# Side-chain substitutions in a minibinder against a peptidase C39 domain

The target, a bacterial peptidase C39 domain-containing protein, presents a site made mostly of loops, where aromatic and aliphatic side chains lie among polar groups and charges of both signs. A binder must cover the nonpolar surface while replacing the hydrogen bonds that neighbouring groups make with water. All structures and binding effects described here come from computation, not experiment.

Target sequence: MEVVIQEEPTGCGFANVAMLAKRRYAEVKALANSIGIFAADPRLYSDTTYVRRLLAEYGIRVSEQETPFTSWESLPERALLSIKYPVEDGQPFWHWVVFVRESGTPVVLDPAKYLSNNRRTDYKKMQPRWFIEVFGLPSKAGTERKKRPPVL

Starting minibinder, 92 residues: MTFEEIKKLQEEYIEKIKPAEALKLILPTNDPEIRKEQVKILVKLAKLYGIDLDKVFDAVDNMSFDEAEDAVNDLASYVERKVIREALKKQQ

Structure prediction before any mutation:
Amino acid sequence: MEVVIQEEPTGCGFANVAMLAKRRYAEVKALANSIGIFAADPRLYSDTTYVRRLLAEYGIRVSEQETPFTSWESLPERALLSIKYPVEDGQPFWHWVVFVRESGTPVVLDPAKYLSNNRRTDYKKMQPRWFIEVFGLPSKAGTERKKRPPVL
Amino acid sequence: MTFEEIKKLQEEYIEKIKPAEALKLILPTNDPEIRKEQVKILVKLAKLYGIDLDKVFDAVDNMSFDEAEDAVNDLASYVERKVIREALKKQQ
């Protein structure tokens, strides 16, 4: 899976969707803006719900609920992981990363702009709180989403 | 001086400066003016806490590559969160 680097401090969710949808960051951002989700909104860093809306726009099927993280070994083939930072001034902060097994080998794709290596094998030091299972990759139909009628 | 003590001092300094100055600490750069500003911030940190610069340099020189990389990444993440905390205050 190709890494997508986030372009805003709040952009980790957009980058995660871009990785899963095989789209550019700017394309996912434009789609998000068209449905009222903006990287300029600082509350996005604390909101964990918008990623499901974006995945639905690309037809990416995910589990209906977040699953508490228990171990790296029990993770499915593909997952969105939510990493919680300490609460700072009463504000929660969440970071989204993609977990995948590539030929059975776990790797975390971390979109943080400041990293020297966004394909992380040192992921066991991370502290994810929950995950969303991702069941499959999108069809090519996702490239035409803005002009296509809703699926019935 | 320990690795965790250096990180704590960096966070305490980051809280006292403007978000724009904090962002300059984490930029990868070939710009000589930004690099000069980064050096000035390190000197201010040493003066603020009364730290002997030789002890700071000895602690940094004894860091493993993984510890140094973690320190840079943790600082960058903290600065991004500070920027967001300040933006949230302006919305209130």

The starting design has no reliably modelled position on the target. Each trial alters the best design so far, and all substitutions are in the binder.

## Trial 1: E80P

Proline replaces Glu80 in the binder's fifth helix, where no contacts can yet be assigned. Against the starting design, the variant loses on predicted affinity. Its placement is also uncertain. Proline lacks the amide hydrogen needed for helical hydrogen bonding, so it may disturb the helix.

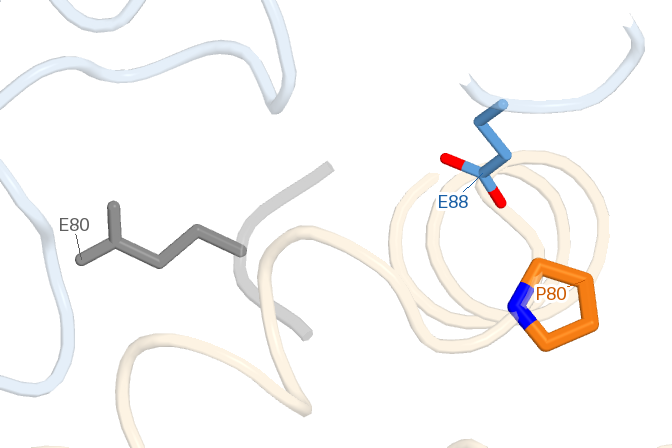
E80P near target Glu88, with the old side chain in gray, the new one in orange and target residues in blue. The close-ups each come from a single predicted structure, whose polar contacts are dashed; a bond that most other predictions lack is treated as absent in the text.

## Trial 2: N73V and I84V

Valine replaces both Asn73 and Ile84 in helix 5, neither of which has a defined partner. Together, the substitutions impair predicted binding. The docking remains unresolved. Valine's modest helix propensity could matter, but the two effects cannot be separated.

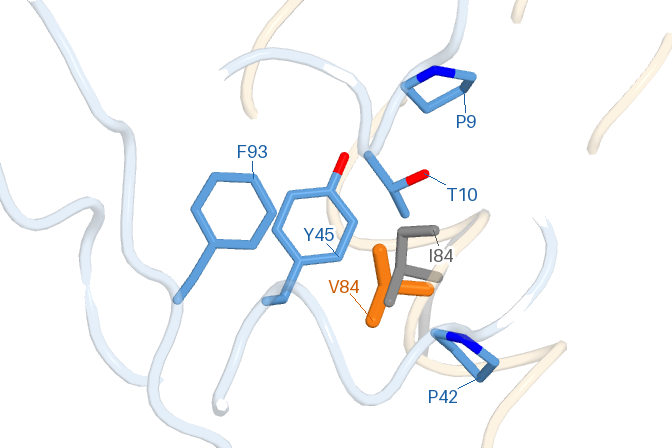
I84V with target Pro9, Pro42, Tyr45 and Phe93.

## Trial 3: D70E and R81G

In the same unplaced helix, Asp70 gains a methylene group and Arg81 loses its side chain. According to the prediction, this variant binds worse than the starting design. No dependable complex emerges. Glycine may loosen the helix, although its effect is not isolated.

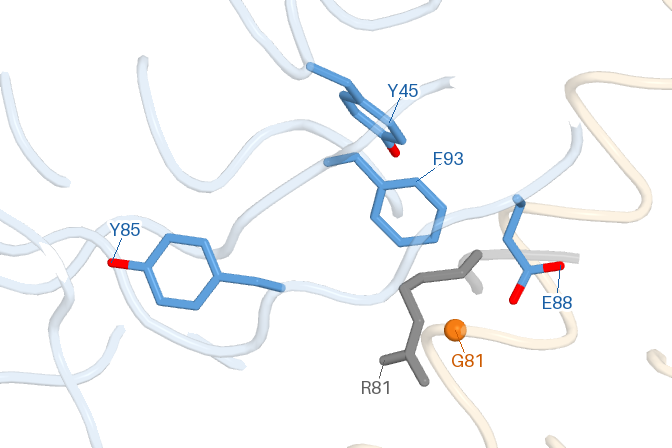
R81G with target Tyr45, Glu88 and Phe93.

## Trial 4: E80D and R85Y

Glu80 is shortened and Arg85 becomes aromatic, again at helix 5 positions without known contacts. The variant falls behind the starting design on predicted affinity. Its orientation stays uncertain, leaving no contacts to explain the loss.

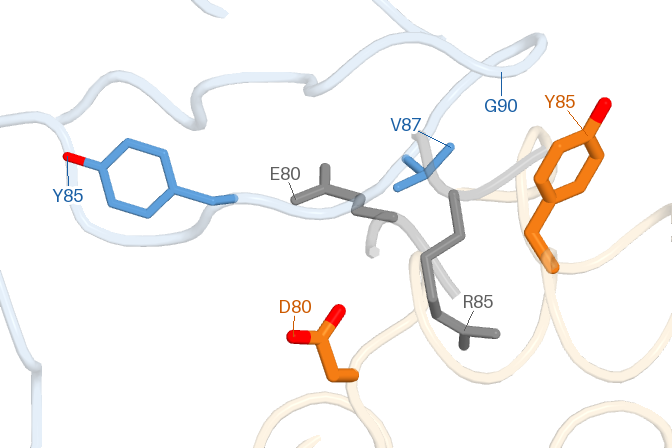
R85Y, from the E80D and R85Y variant, with target Tyr85, Val87 and Gly90.

## Trial 5: L88R

Leu88, late in helix 5 and with no assigned partner, becomes a positively charged arginine. Introduced into this binder, L88R weakens predicted binding. The model again fails to settle on a placement, so the cause is unknown.

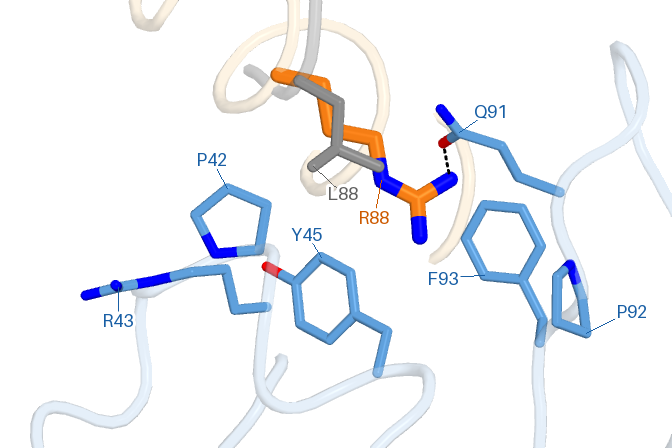
L88R with target Arg43, Tyr45 and Phe93.

## Trial 6: E69D and R85L

Glu69 is shortened to aspartate and Arg85 becomes leucine; neither original helix 5 residue has defined contacts. The variant is predicted to bind far better than the starting design, and both substitutions are carried forward.

The binder now has a credible position. Asp69 lies against target Leu115 and Ser116 and hydrogen-bonds to the serine's backbone and side chain, while Leu85 makes no consistent contact. A short carboxylate plausibly suits this loop's hydrogen-bond donors, but this trial cannot divide the credit.

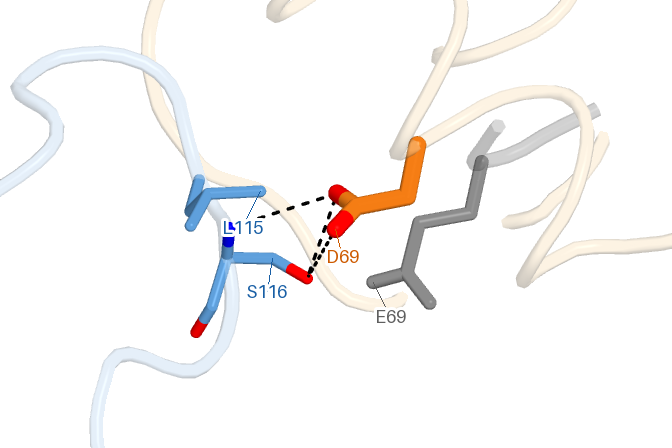
E69D with target Leu115 and Ser116.

## Trial 7: I26V

Ile26, in a binder loop, rests on target Tyr114, and valine shortens it by one carbon. Against the best design so far, I26V loses heavily on predicted affinity. The complex is no longer reliably placed. The missing carbon may have supported the tyrosine contact or the binder's own loop.

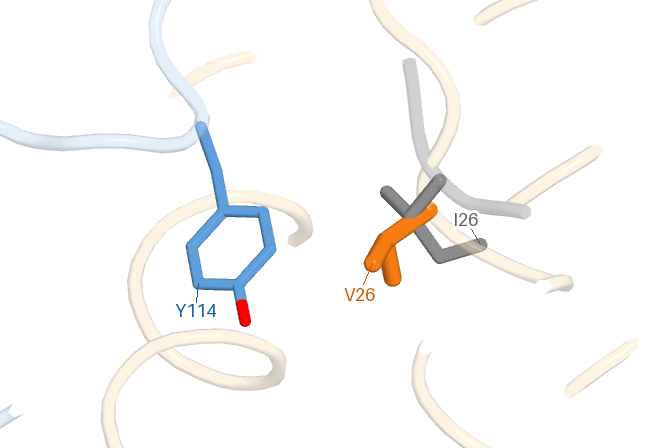
I26V with target Tyr114.

## Trial 8: E80V

Binder Glu80 now touches target Pro9 and Tyr114, forms a salt bridge with Lys113 and hydrogen-bonds to Tyr114. Substituting valine greatly impairs predicted binding. The docking becomes uncertain, probably because a short hydrocarbon can supply neither the charge pairing nor the hydrogen bond.

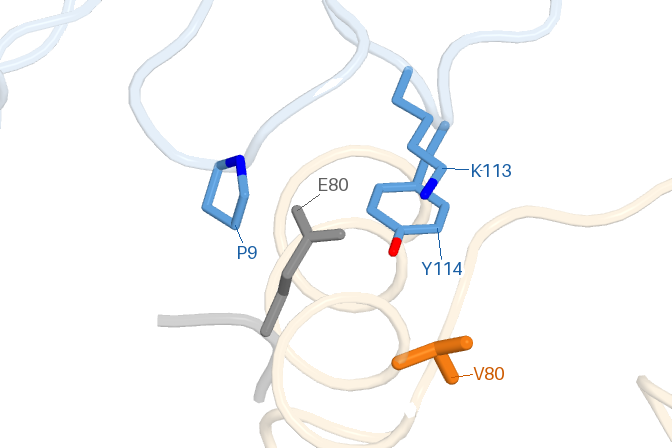
E80V with target Pro9, Lys113 and Tyr114.

## Trial 9: N30F

Phenylalanine replaces Asn30, a binder loop residue with no persistent target contact. According to the prediction, N30F binds better than the best design so far, and it is carried forward.

Phe30 lies against target Ser116 and Asn117. Even polar residues offer carbon atoms and flat amide faces to a ring, so the gain probably comes from covering more of this loop.

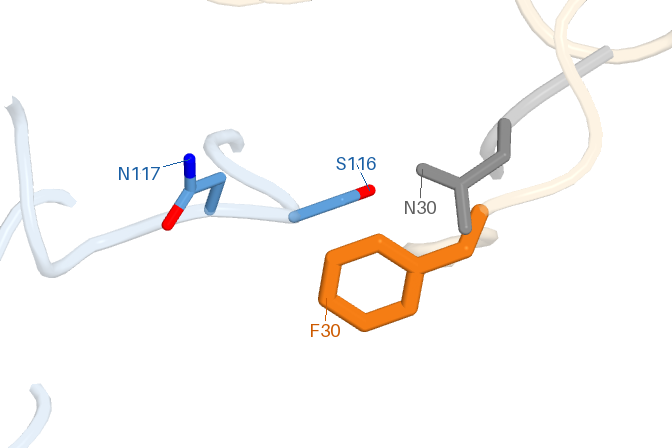
N30F with target Ser116 and Asn117.

## Trial 10: F30K and A76T

Lysine replaces Phe30, which covers target Ser116 and Asn117, and threonine replaces helix 5 residue Ala76, which touches Tyr114. The variant trails the best design so far by a wide margin in predicted affinity.

Lys30 finds no lasting partner, while Thr76 still touches Tyr114. Binder Ile84 gains contact with target Tyr45, but Pro28 leaves Ser116, and Glu80 loses its salt bridge to Lys113 and hydrogen bond to Tyr114. Removing the ring and crowding position 76 could each shift the binder; neither is tested alone.

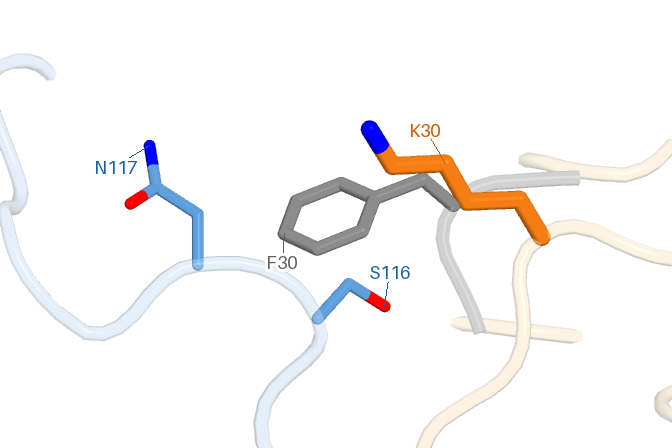
F30K with target Ser116 and Asn117.

## Trial 11: A76V and L85N

Ala76, against target Tyr114, becomes valine. Leu85, which in the best design so far touches target Phe93, becomes asparagine. Together they severely impair predicted binding, and no trustworthy placement remains. A branched side chain may crowd the tyrosine, as threonine might, or a polar amide may suit Phe93 poorly.

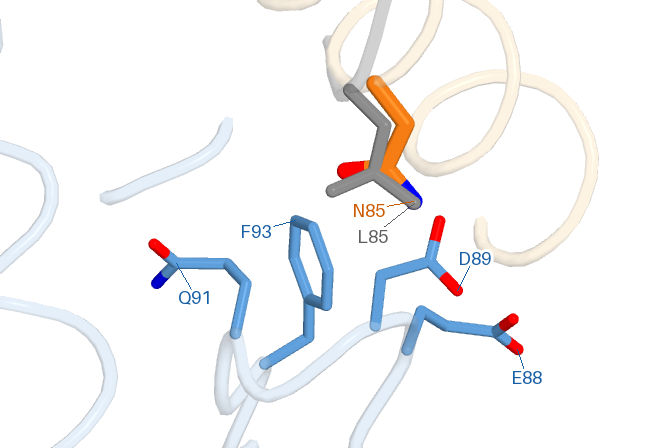
L85N with target Glu88, Gln91 and Phe93.

## Trial 12: D74Y

Tyrosine replaces Asp74, a helix 5 residue that forms a salt bridge with target Lys84. The variant is predicted to bind worse than the best design so far.

Tyr74 reaches target Pro86 and binder Asp70 gains contact with target Lys125, but the salt bridge is gone and Phe30 leaves Asn117. The added packing apparently does not repay these losses.

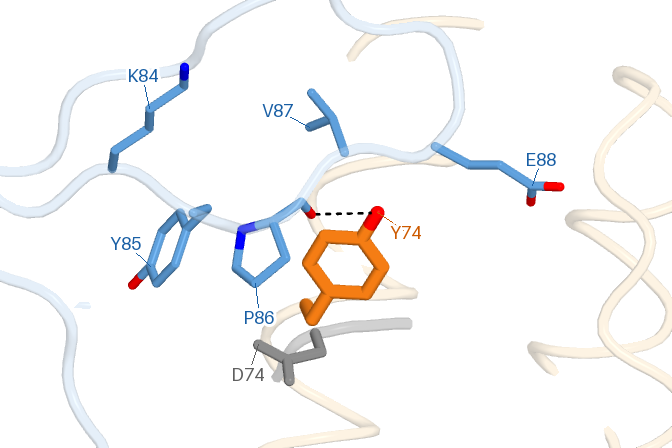
D74Y with target Lys84, Pro86 and Glu88.

## Trial 13: L85V

Leu85, beside target Phe93, becomes the smaller valine. Against the best design so far, L85V roughly ties on predicted affinity, and leucine stays. Val85 has no regular target contact, which suggests that leucine's contact with Phe93 contributes little.

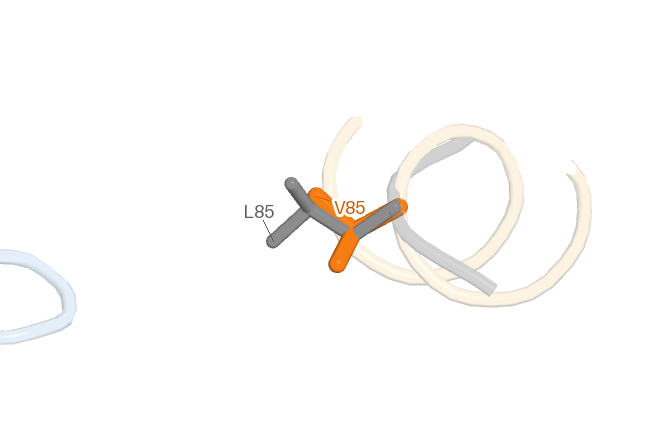
L85V, with no target residue close enough to be drawn.

## Trial 14: P28V

Valine replaces Pro28, a binder loop residue resting against target Ser116. This substitution sharply reduces predicted binding.

Val28 does not maintain the contact. Binder Thr29 also loses its backbone hydrogen bond to Ser116, Phe30 leaves Asn117, and Asp69 loses its hydrogen bond to the Asn117 backbone. Proline's constrained ring probably holds the loop in a shape that supports these interactions.

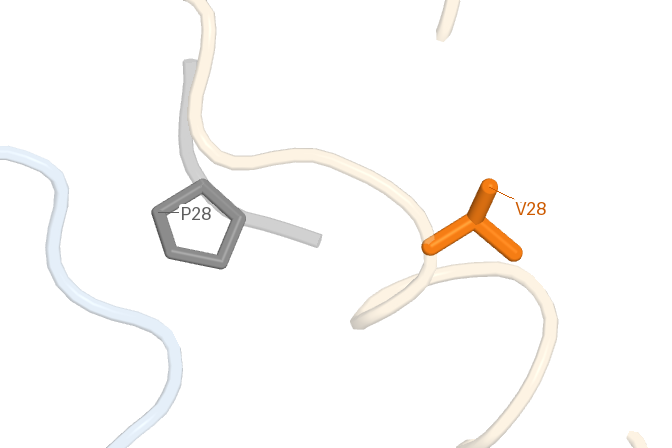
P28V, with no target residue near enough to appear.

## Trial 15: F65N

Asparagine replaces Phe65 in helix 5, which only grazes target Ser116 and Asn117. According to the prediction, F65N binds far worse than the best design so far.

Asn65 has no stable target contact. Binder Ile26 gains contact with Tyr114, but Phe30 and Asp69 both lose their interactions with Asn117. The loss seems too large for so marginal a contact, so the ring may instead brace the binder beneath the interface.

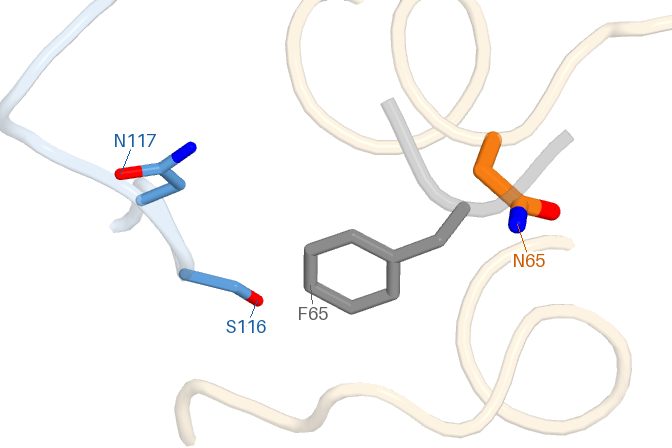
F65N with target Ser116 and Asn117.

## Trial 16: D69E

Asp69, which touches target Leu115 and Ser116 and hydrogen-bonds to the backbones of Ser116 and Asn117, reverts to glutamate. Against the best design so far, D69E loses on predicted affinity.

Glu69 keeps these contacts and adds a hydrogen bond to the Ser116 side chain. However, binder Phe30 leaves Asn117, Asn73 leaves Tyr114, and Asp70 comes close to the like-charged target Asp122. The longer side chain probably nudges its neighbours out of register. This supports a contribution from E69D in trial 6, without showing that it explains the whole gain.

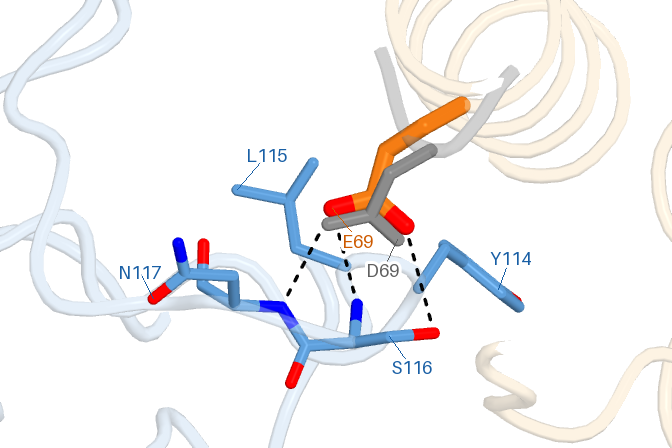
D69E with target Tyr114, Leu115, Ser116 and Asn117.

## The resulting design

The best design overall comes from trial 9 and carries N30F, E69D and R85L. It is predicted to bind far better than the start, with a confidently modelled interface.

Final sequence: MTFEEIKKLQEEYIEKIKPAEALKLILPTFDPEIRKEQVKILVKLAKLYGIDLDKVFDAVDNMSFDEADDAVNDLASYVERKVILEALKKQQ

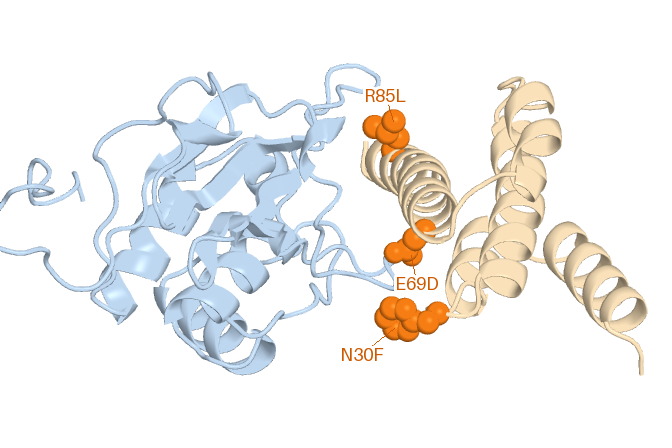
The final complex, with the target in pale blue, the binder in pale orange and side chains that differ from the start as orange spheres.

## What the predictions favor

The predictions favor a close fit around the target loop from Lys113 to Asn117. On the binder, this means a short carboxylate at 69, a rigid proline at 28 and an aromatic ring at 30. Glutamate at 80 pairs with target Lys113 and Tyr114, and aspartate at 74 pairs with Lys84. Ile26 and Phe65 are best kept, possibly as structural supports. Alanine is the safer choice at 76, although larger residues are tested only alongside other substitutions. Position 85 accepts leucine or valine.

The modelled interface also includes hydrogen bonds from binder Arg35 to target Tyr114 and Ser116, and salt bridges from binder Asp70 to target Arg120 and from binder Arg81 and Lys82 to target Glu88. No trial isolates their value.

The predictions disfavor trading the salt bridges at 74 and 80 for uncharged side chains, lengthening residue 69, and removing hydrophobic bulk or rigidity at 26, 28 and 65, even where direct contact with the target looks minor.